# Minibinder mutations against a UspA domain-containing protein

The target is a UspA domain-containing protein.

Target sequence: MTLRDILVPVDGSDASLEAVSLACMTAKRNKGKVYVVYVVEVHRSLPLDADLRPEAIKGEDVLDRAERRAEEVDFEVEGELLQARDAAHAIVDEAIERSVSGIILGVGYKRPLTEGTGLAWPRGGKPAPLRGEFRLGRVSQYVLENAPCEVWLIRLPMAE

Starting binder sequence: MSEYDYEYIIVVLSFLPEGRKEIVEELAKLLRGNPSEEEAEEFAERIKRKFPGVNLSFFFRYR

The predicted pose of the binder on its target:
Amino acid sequence: MTLRDILVPVDGSDASLEAVSLACMTAKRNKGKVYVVYVVEVHRSLPLDADLRPEAIKGEDVLDRAERRAEEVDFEVEGELLQARDAAHAIVDEAIERSVSGIILGVGYKRPLTEGTGLAWPRGGKPAPLRGEFRLGRVSQYVLENAPCEVWLIRLPMAE
Amino acid sequence: MSEYDYEYIIVVLSFLPEGRKEIVEELAKLLRGNPSEEEAEEFAERIKRKFPGVNLSFFFRYR
């Protein structure tokens, strides 16, 4: 495995931050760069350059957390906040623009919400956690189908 | 209840254009569960047989 320059999309999940750590260790060994991106999706009813300050603040917080994870392995990442109509497309375009040799995606548990309409939740206070269930998100699926480079998927087990 | 004996799985996928969407759909089905190393190896062999030239590997990290 010879990834050198690596793109890591982050959303603040534990899986995305583990992807940063893996990317940093890999790029450090291979003397490459790590680009960390957070994408703010802009609704089509708004201009692409709309001022989405709350979303931008959240994204900068996630990028700061990614930078801290990189520092734990003595590595400096290049963080960038992007605004785009579609995060999946933006990630693939960024990989092309940066000519990365790989994309590392963190994926984890995605709980289906079933409330209100004909479905039963366990009653007695707390819903039961779903066990053993994992689903690729739309962004991850698109990147796997369309990336211009090797893709590493780091998949965390579901927490209990 | 299932217990996991690994911390995470790394799936490495380098695509050839043929069969890419089908491979991703099948991978998503495998990852709905918690595959063992044997199950991942059997999956990779099946996919490689159907789509020769695909580069698909699984790496398990244990605690």
């Amino acid at each position: 495995m010879t990834l050198r320059d690596i793109l890591v999309p982050v959303d603040g999940s534990d899986a995305s931050l583990e992807a940063v750590s893996l990317a940093c260790m890999t790029a450090k060994r291979n003397k490459g760069k790590v680009y960390v991106v957070y994408v703010v999706e802009v609704h089509r009813s708004l201009p692409l350059d709309a001022d989405l300050r709350p979303e931008a603040i959240k994204g900068e917080d996630v990028l700061d957390r990614a930078e801290r994870r990189a520092e734990e392995v003595d590595f400096e990442v290049e963080g960038e906040l992007l605004q785009a109509r579609d995060a999946a497309h933006a990630i693939v375009d960024e990989a092309i623009e940066r000519s990365v040799s790989g994309i590392i995606l963190g994926v984890g548990y995605k709980r289906p919400l079933t409330e209100g309409t004909g479905l039963a939740w366990p009653r007695g206070g707390k819903p039961a956690p779903l066990r053993g269930e994992f689903r690729l998100g739309r962004v991850s699926q698109y990147v796997l189908e369309n990336a211009p480079c090797e893709v590493w998927l780091i998949r965390l087990p579901m927490a209990e | 209840m299932s217990e996991y004996d690994y911390e995470y799985i790394i799936v490495v996928l380098s695509f050839l254009p043929e069969g890419r969407k089908e491979i991703v759909e099948e991978l998503a089905k495998l990852l709905r569960g918690n595959p063992s190393e044997e199950e991942a190896e059997e999956f990779a062999e099946r996919i490689k047989r159907k789509f020769p030239g695909v580069n698909l590997s699984f790496f398990f990290r244990y605690r």

All structures and binding effects described here are computed predictions rather than measurements.

## Trial 1: tyrosine 4 to alanine, tyrosine 8 to histidine, arginine 32 to phenylalanine

With these mutations, the binder ranks lower than the starting design, which remains the template, the best design so far and the basis for the next trial.

Ala4 gives up the tyrosine's packing against target Pro157 and Met158. On the binder's first strand, Tyr8 rests against target Ile154 and Leu156, whereas His8 only grazes Ile154 and Arg155. Phe32, on the binder's first helix, gains contact with target Tyr109, Phe134, Arg135 and Leu136. Elsewhere, binder Ile10 leaves target Trp152, and binder Gly33 loses its backbone hydrogen bond to target Arg155. The losses seem to outweigh the new packing, though no single mutation can be blamed.

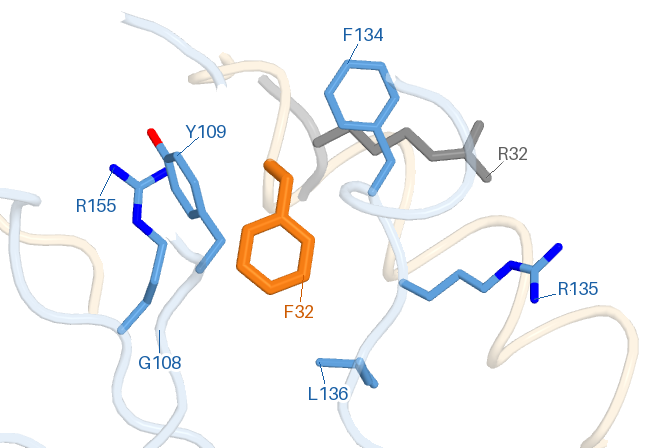
Arginine 32 to phenylalanine near target Tyr109, Phe134, Arg135 and Leu136, with the old side chain gray, the new one orange and target residues blue. Dashes in these pictures mark polar contacts in a single prediction; only those that persist from model to model count as bonds in the text.

## Trial 2: methionine 1 to leucine, isoleucine 10 to glutamate, phenylalanine 15 to histidine

This combination is predicted to impair binding and is dropped. On the binder strand, Ile10 contacts target Leu22 and Trp152, but Glu10 keeps only Trp152. In the following loop, His15 loses the phenylalanine's contact with target Leu144, while Leu1 at the binder's tip merely brushes target Glu160. The pose shifts, and binder Ser14 loses its hydrogen bond to target Glu150. Putting polar side chains against hydrophobic surface is a plausible cause.

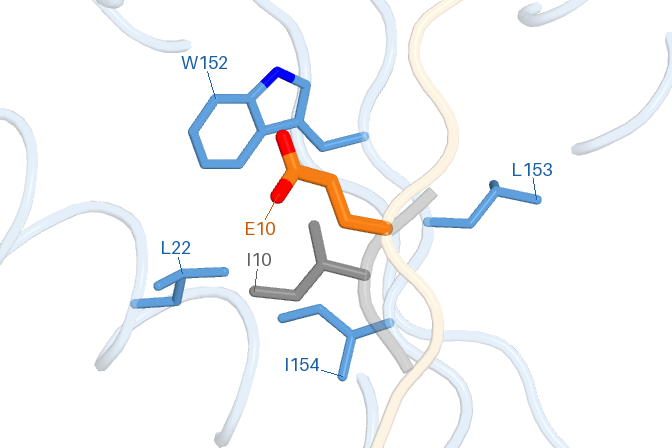
Isoleucine 10 to glutamate, with target Leu22, Trp152, Leu153 and Ile154.

## Trial 3: isoleucine 9 to valine, valine 11 to isoleucine, arginine 32 to alanine

Together these mutations are expected to hurt, so the template stands. Its Ile9 and Val11 form backbone hydrogen bonds with target Arg155 and Leu153, pairing strand with strand. Both links disappear: Val9 only skims target Leu153, and Ile11 lies against target Trp152. Ala32 hardly reaches target Phe134.

Binder Asn34 gains a hydrogen bond to target Tyr109, but binder Tyr8 and Ser14 lose their contacts with target Leu156 and Glu150. Disrupted strand pairing may explain the result.

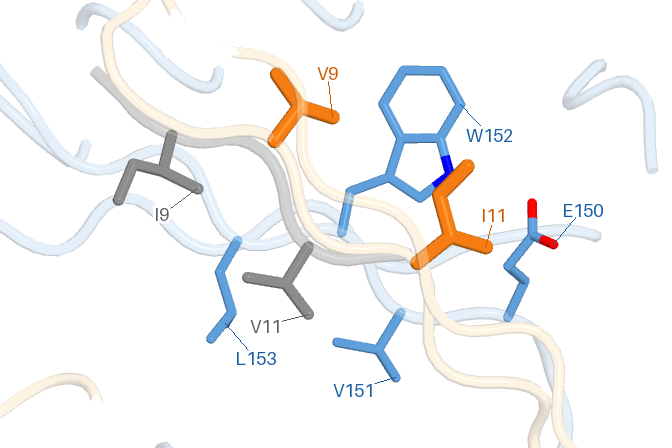
Valine 11 to isoleucine and isoleucine 9 to valine beside target Glu150 through Leu153, with the old binder laid onto the new pose.

## Trial 4: valine 12 to asparagine

Changing valine 12 to asparagine is predicted to improve binding, and this design becomes the template. Val12, on the first strand, touches target Glu150 and Trp152, whereas Asn12 touches only Glu150.

The pose shifts and the strand pairing slides by two residues. Binder Glu7 takes over the backbone bond to target Arg155 from Ile9, which now pairs with target Leu153. Binder Tyr6 gains packing against target Glu18 and Ile154, while binder Tyr8 and Ile10 let go of target Leu156 and Leu22, respectively. A polar amide may suit the neighborhood of Glu150, but the benefit could equally come from the new alignment.

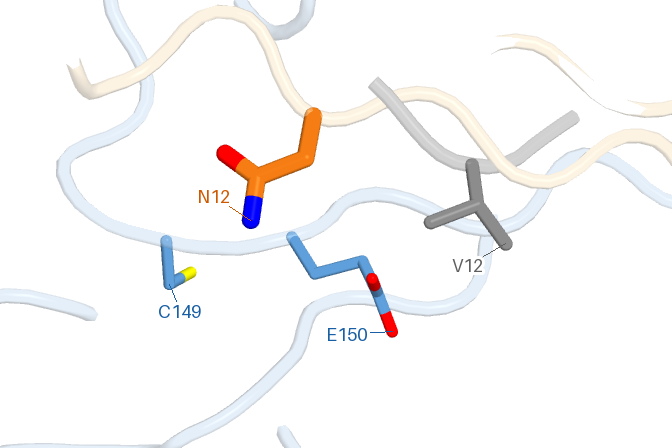
Valine 12 to asparagine beside target Cys149 and Glu150, with the old binder laid onto the new pose.

## Trial 5: isoleucine 9 to valine

The valine variant ranks lower, and Ile9 stays. Either residue packs against target Leu153 and bonds to its backbone. The only contact lost lies farther along, between binder Ser14 and target Cys149. The smaller side chain may cover Leu153 less fully, but the contacts offer no clear explanation.

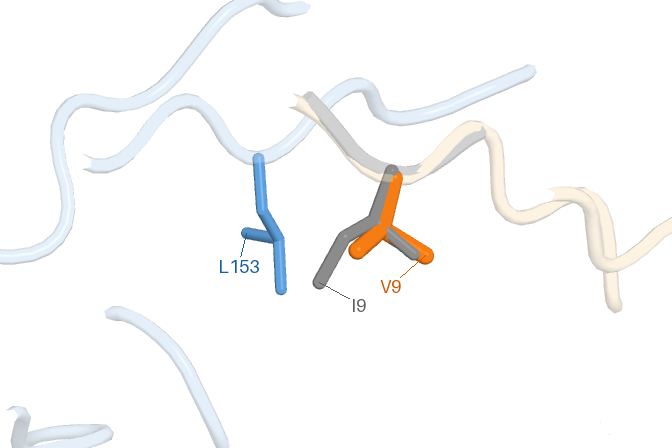
Isoleucine 9 to valine, with target Leu153.

## Trial 6: glutamate 7 to leucine, tyrosine 8 to isoleucine, arginine 32 to lysine

This design ranks higher, and all three mutations join Asn12 in the template. Binder Leu7 gives up the glutamate's salt bridge to target Arg155 but keeps the packing and backbone bond. Ile8 meets target Leu22, where the tyrosine lay against Trp152 and Ile154.

On the helix, Arg32 holds a positive charge near target Arg135, whereas Lys32 only brushes target Glu133 and Phe134. Binder Gly33 also gains a backbone hydrogen bond to target Arg155. A better hydrophobic fit and less charge repulsion are both plausible, and this trial cannot separate them.

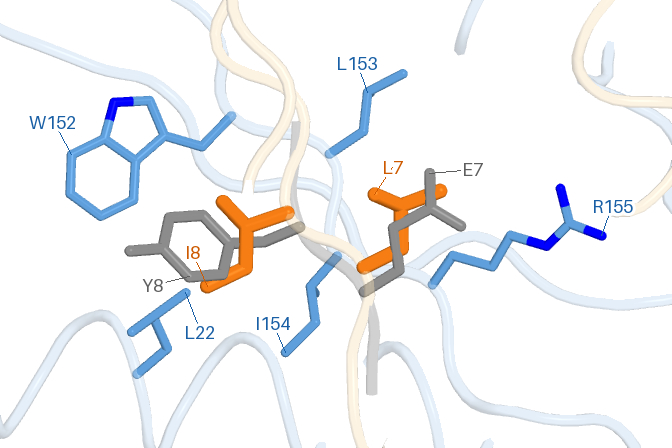
Glutamate 7 to leucine and tyrosine 8 to isoleucine, with target Leu22 and Trp152 through Arg155.

## Trial 7: tyrosine 6 to phenylalanine, lysine 21 to arginine, lysine 32 to glutamine

Predicted binding is essentially unchanged, and the template is kept. Each new binder residue mirrors the old one: Phe6 lies against target Ile154 and Leu156, Arg21 meets target Glu145, and Gln32 grazes target Glu133 and Phe134. The hydroxyl of Tyr6 appears dispensable.

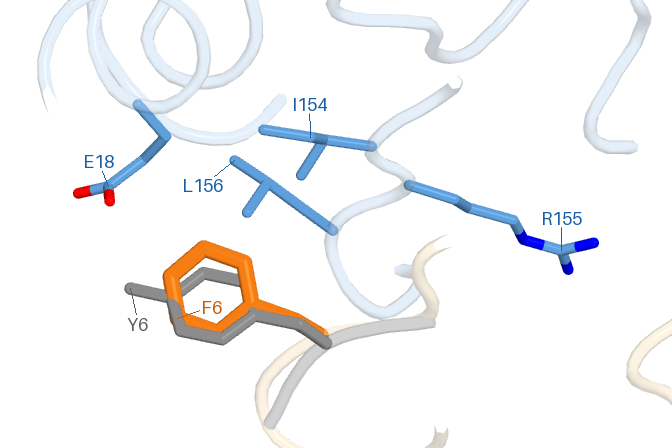
Tyrosine 6 to phenylalanine, with target Glu18, Ile154, Arg155 and Leu156.

## Trial 8: tyrosine 6 to lysine

Lysine at this strand position ranks about level with tyrosine and is not adopted. Binder Lys6 abandons target Ile154 and Leu156 for a salt bridge with target Glu18. The charge pair may roughly repay the lost hydrophobic contact.

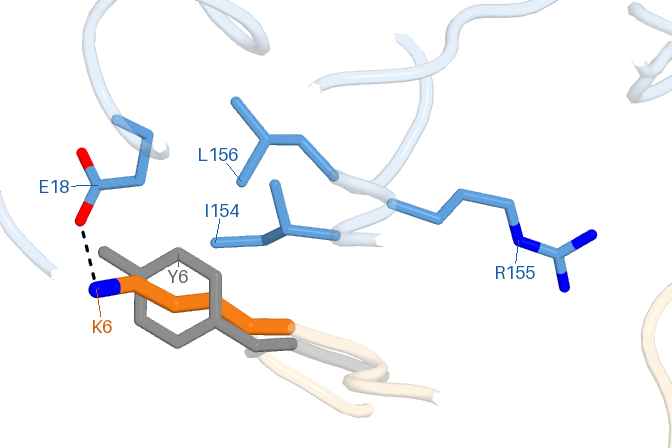
Tyrosine 6 to lysine, with target Glu18, Ile154 and Leu156.

## Trial 9: serine 14 to valine

This mutation is expected neither to help nor to hurt, so Ser14 remains. The binder loop residue exchanges contact with target Pro148 for neighboring Cys149, apparently an even trade.

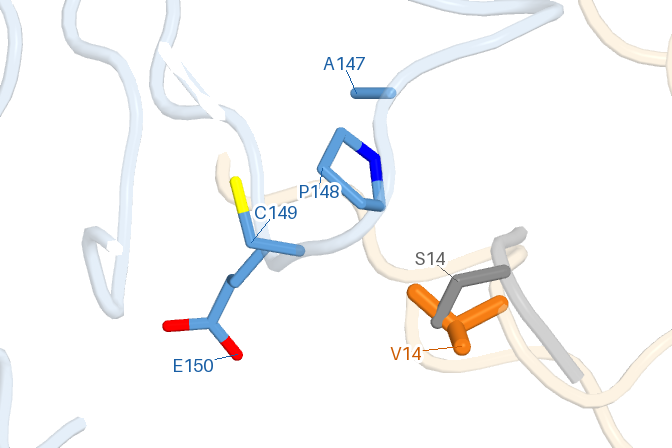
Serine 14 to valine, with target Ala147 through Glu150.

## Trial 10: leucine 7 to isoleucine

The ranking holds steady, and the template keeps Leu7. Binder Ile7 no longer packs against target Arg155 but preserves the backbone hydrogen bond, suggesting that the main chain matters more here than the side chain.

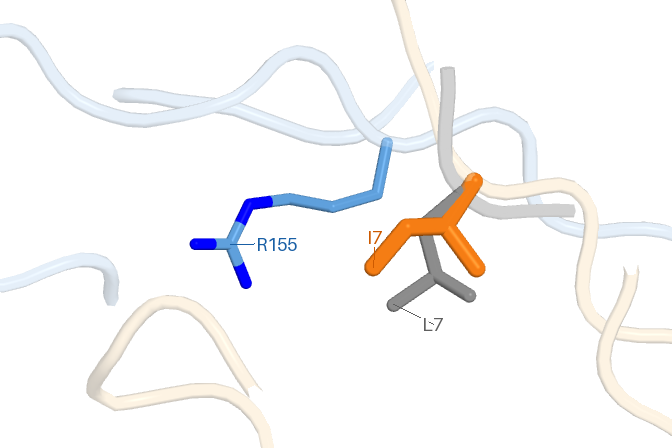
Leucine 7 to isoleucine, with target Arg155.

## Trial 11: methionine 1 to glycine

Removing the binder's first side chain has no clear effect on predicted binding and is not carried forward. Both residues make only glancing contact with target Glu160, so there is probably little to lose. Binder Ser2 gains packing against target Pro157 without evident benefit.

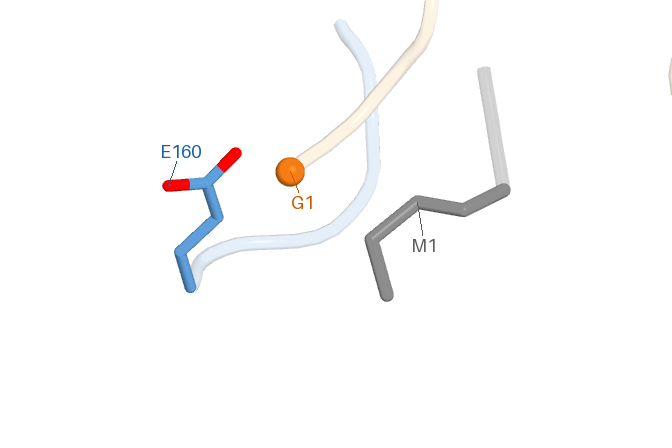
Methionine 1 to glycine near target Glu160, with the old binder laid onto the new pose.

## Trial 12: tyrosine 6 to phenylalanine, leucine 16 to phenylalanine, lysine 32 to arginine

These mutations are predicted to impair binding and are set aside. Binder Phe6 retains target Ile154 and Leu156, and loop position 16 has no stable target contact with either side chain. Arg32 again brings positive charge close to target Arg135. Since Phe6 is tolerated in trial 7, suspicion falls on that repulsion or on an effect of Phe16 within the binder.

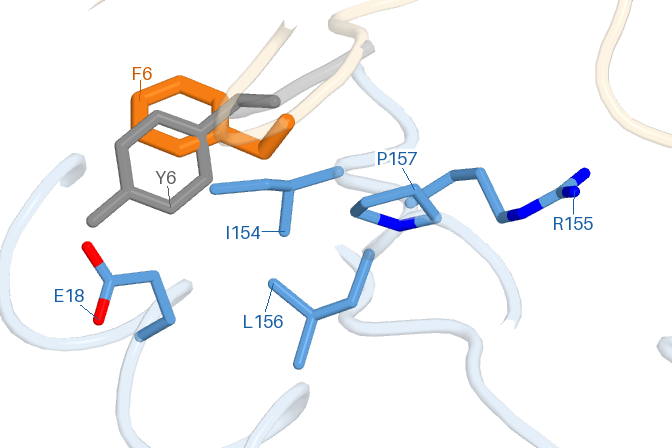
Tyrosine 6 to phenylalanine, with target Glu18 and Ile154 through Pro157.

## Trial 13: lysine 32 to valine

The valine design ranks about the same, so Lys32 stays. Binder Val32 settles against target Glu133, which lysine only skims. Along with the glutamine in trial 7, this suggests that the position needs no positive charge.

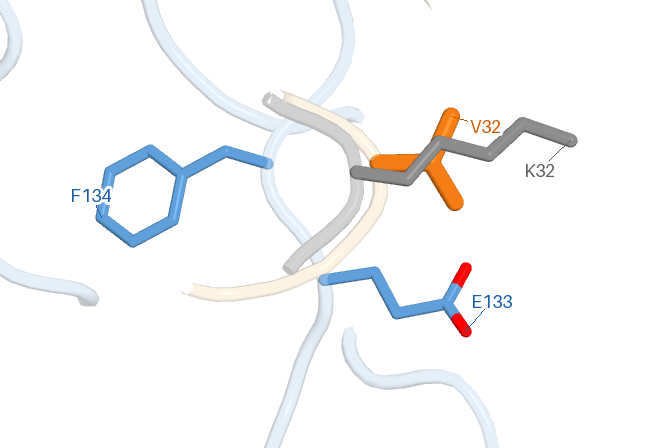
Lysine 32 to valine, with target Glu133 and Phe134.

## Trial 14: tyrosine 4 to aspartate, leucine 7 to glutamate, isoleucine 8 to tyrosine

This set is expected to hurt, leaving the template as it is. Binder Asp4 loses the tyrosine's faint contact with target Arg155 and Pro157. Glu7 restores the salt bridge to target Arg155, and Tyr8 returns to target Trp152 and Ile154 at the expense of Leu22.

Binder Arg20 gains hydrogen bonds to the backbone of target Leu144 and Ala147, but binder Gly33 loses its bond to Arg155. The result fits a preference for Leu7 and Ile8 as a pair, although Asp4 could also be responsible.

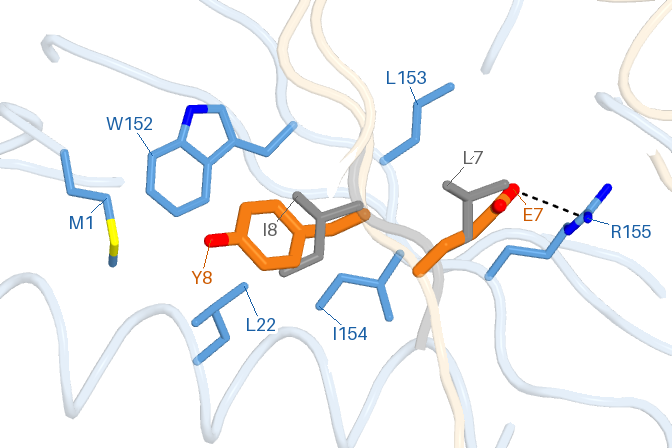
Leucine 7 to glutamate and isoleucine 8 to tyrosine, with target Leu22 and Trp152 through Arg155.

## Trial 15: leucine 27 to histidine, alanine 28 to valine, asparagine 34 to valine

The resulting design ranks far lower and is discarded. On the binder helix, His27 loses the leucine's light contact with target Leu144 and Leu153, while Val28 still meets target Leu136. Val34, in the following loop, grazes target Tyr109 and Arg131 as well as Arg155.

These modest changes do not explain so large a drop. A polar histidine or a bulkier, beta-branched valine might disturb the helix or its seating, but neither is tested alone.

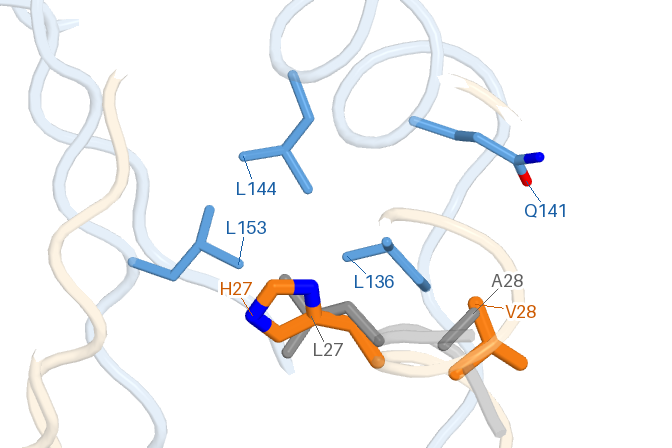
Alanine 28 to valine and leucine 27 to histidine, with target Leu136, Gln141, Leu144 and Leu153.

## Trial 16: asparagine 55 to histidine

Predicted binding stays much the same, and Asn55 is retained. On the binder's second strand, His55 loses the hydrogen bond to target Glu150, while binder Tyr4 gains one to target Arg155. Either the changes offset each other or neither matters much.

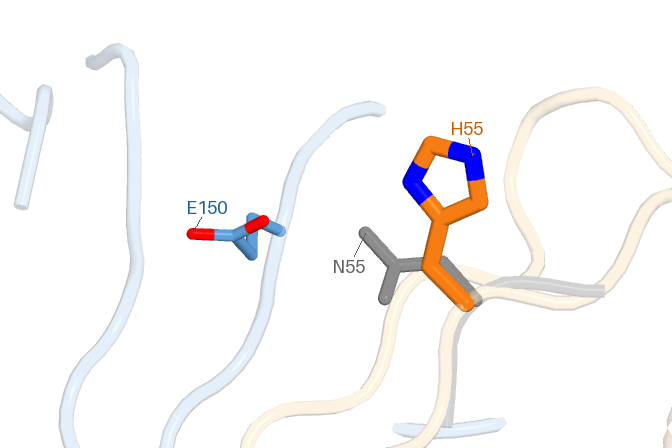
Asparagine 55 to histidine, with target Glu150.

## Trial 17: tyrosine 4 to histidine, arginine 20 to threonine, lysine 21 to tyrosine

This variant ranks lower than the template and is not kept. Binder His4 only brushes target Pro157. On the helix, the shorter Thr20 hardly reaches target Glu145, while Tyr21 maintains contact with it. Removing both positive charges beside this glutamate may be costly.

More distant changes could also contribute. Binder Ile8 leaves target Leu22, and binder Leu31 and Gly33 lose their backbone bonds to target Arg155, although Leu31 gains contact with target Leu136.

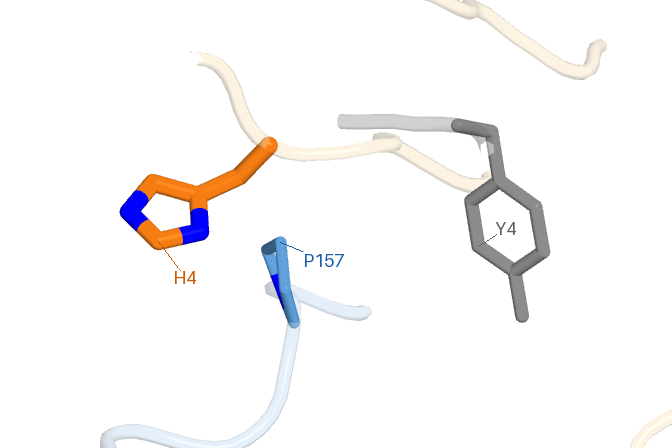
Tyrosine 4 to histidine near target Pro157, with the old binder laid onto the new pose.

## The best design

The template from trial 6 is the best overall, carrying glutamate 7 to leucine, tyrosine 8 to isoleucine, valine 12 to asparagine and arginine 32 to lysine. It ranks far higher than the starting design, and its interface is predicted with confidence.

Final binder sequence: MSEYDYLIIIVNLSFLPEGRKEIVEELAKLLKGNPSEEEAEEFAERIKRKFPGVNLSFFFRYR

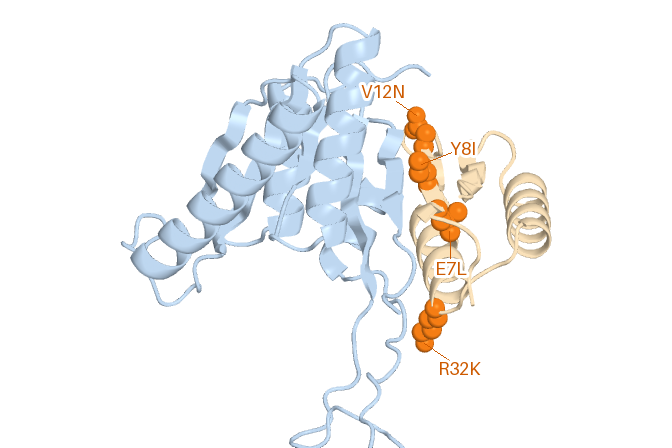
The final complex, with the target pale blue, the binder pale orange and side chains that differ from the start as orange spheres.

## What this target wants from a binder

The predictions favor a binder strand whose positions 7, 9 and 11 pair with the backbone of target Arg155, Leu153 and Val151. Its side chains are mostly aliphatic: leucine or isoleucine at 7, Ile8 against target Leu22, isoleucine rather than valine at 9, Ile10 against target Trp152 and Val11 against target Leu144. Asparagine is preferred to valine at 12, beside target Glu150. Position 6 accepts either an aromatic ring or a lysine that reaches target Glu18.

On the binder helix, the favored design places positive Arg20 and Lys21 by target Glu145, and nonpolar Val24, Ala28 and Leu31 against target Leu144, Leu136 and Phe134. The backbones of binder Leu31 and Gly33 bond to target Arg155. Lysine, glutamine and valine all appear acceptable at 32, and positions 1, 14 and 55 tolerate the single mutations tried.

The predictions argue against arginine at 32 near target Arg135, polar replacements at 8, 10, 15 or 27, extra bulk at 28, and removing the charges at 20 and 21. Each of these cautions comes from mutations made in combination, so their individual costs remain uncertain.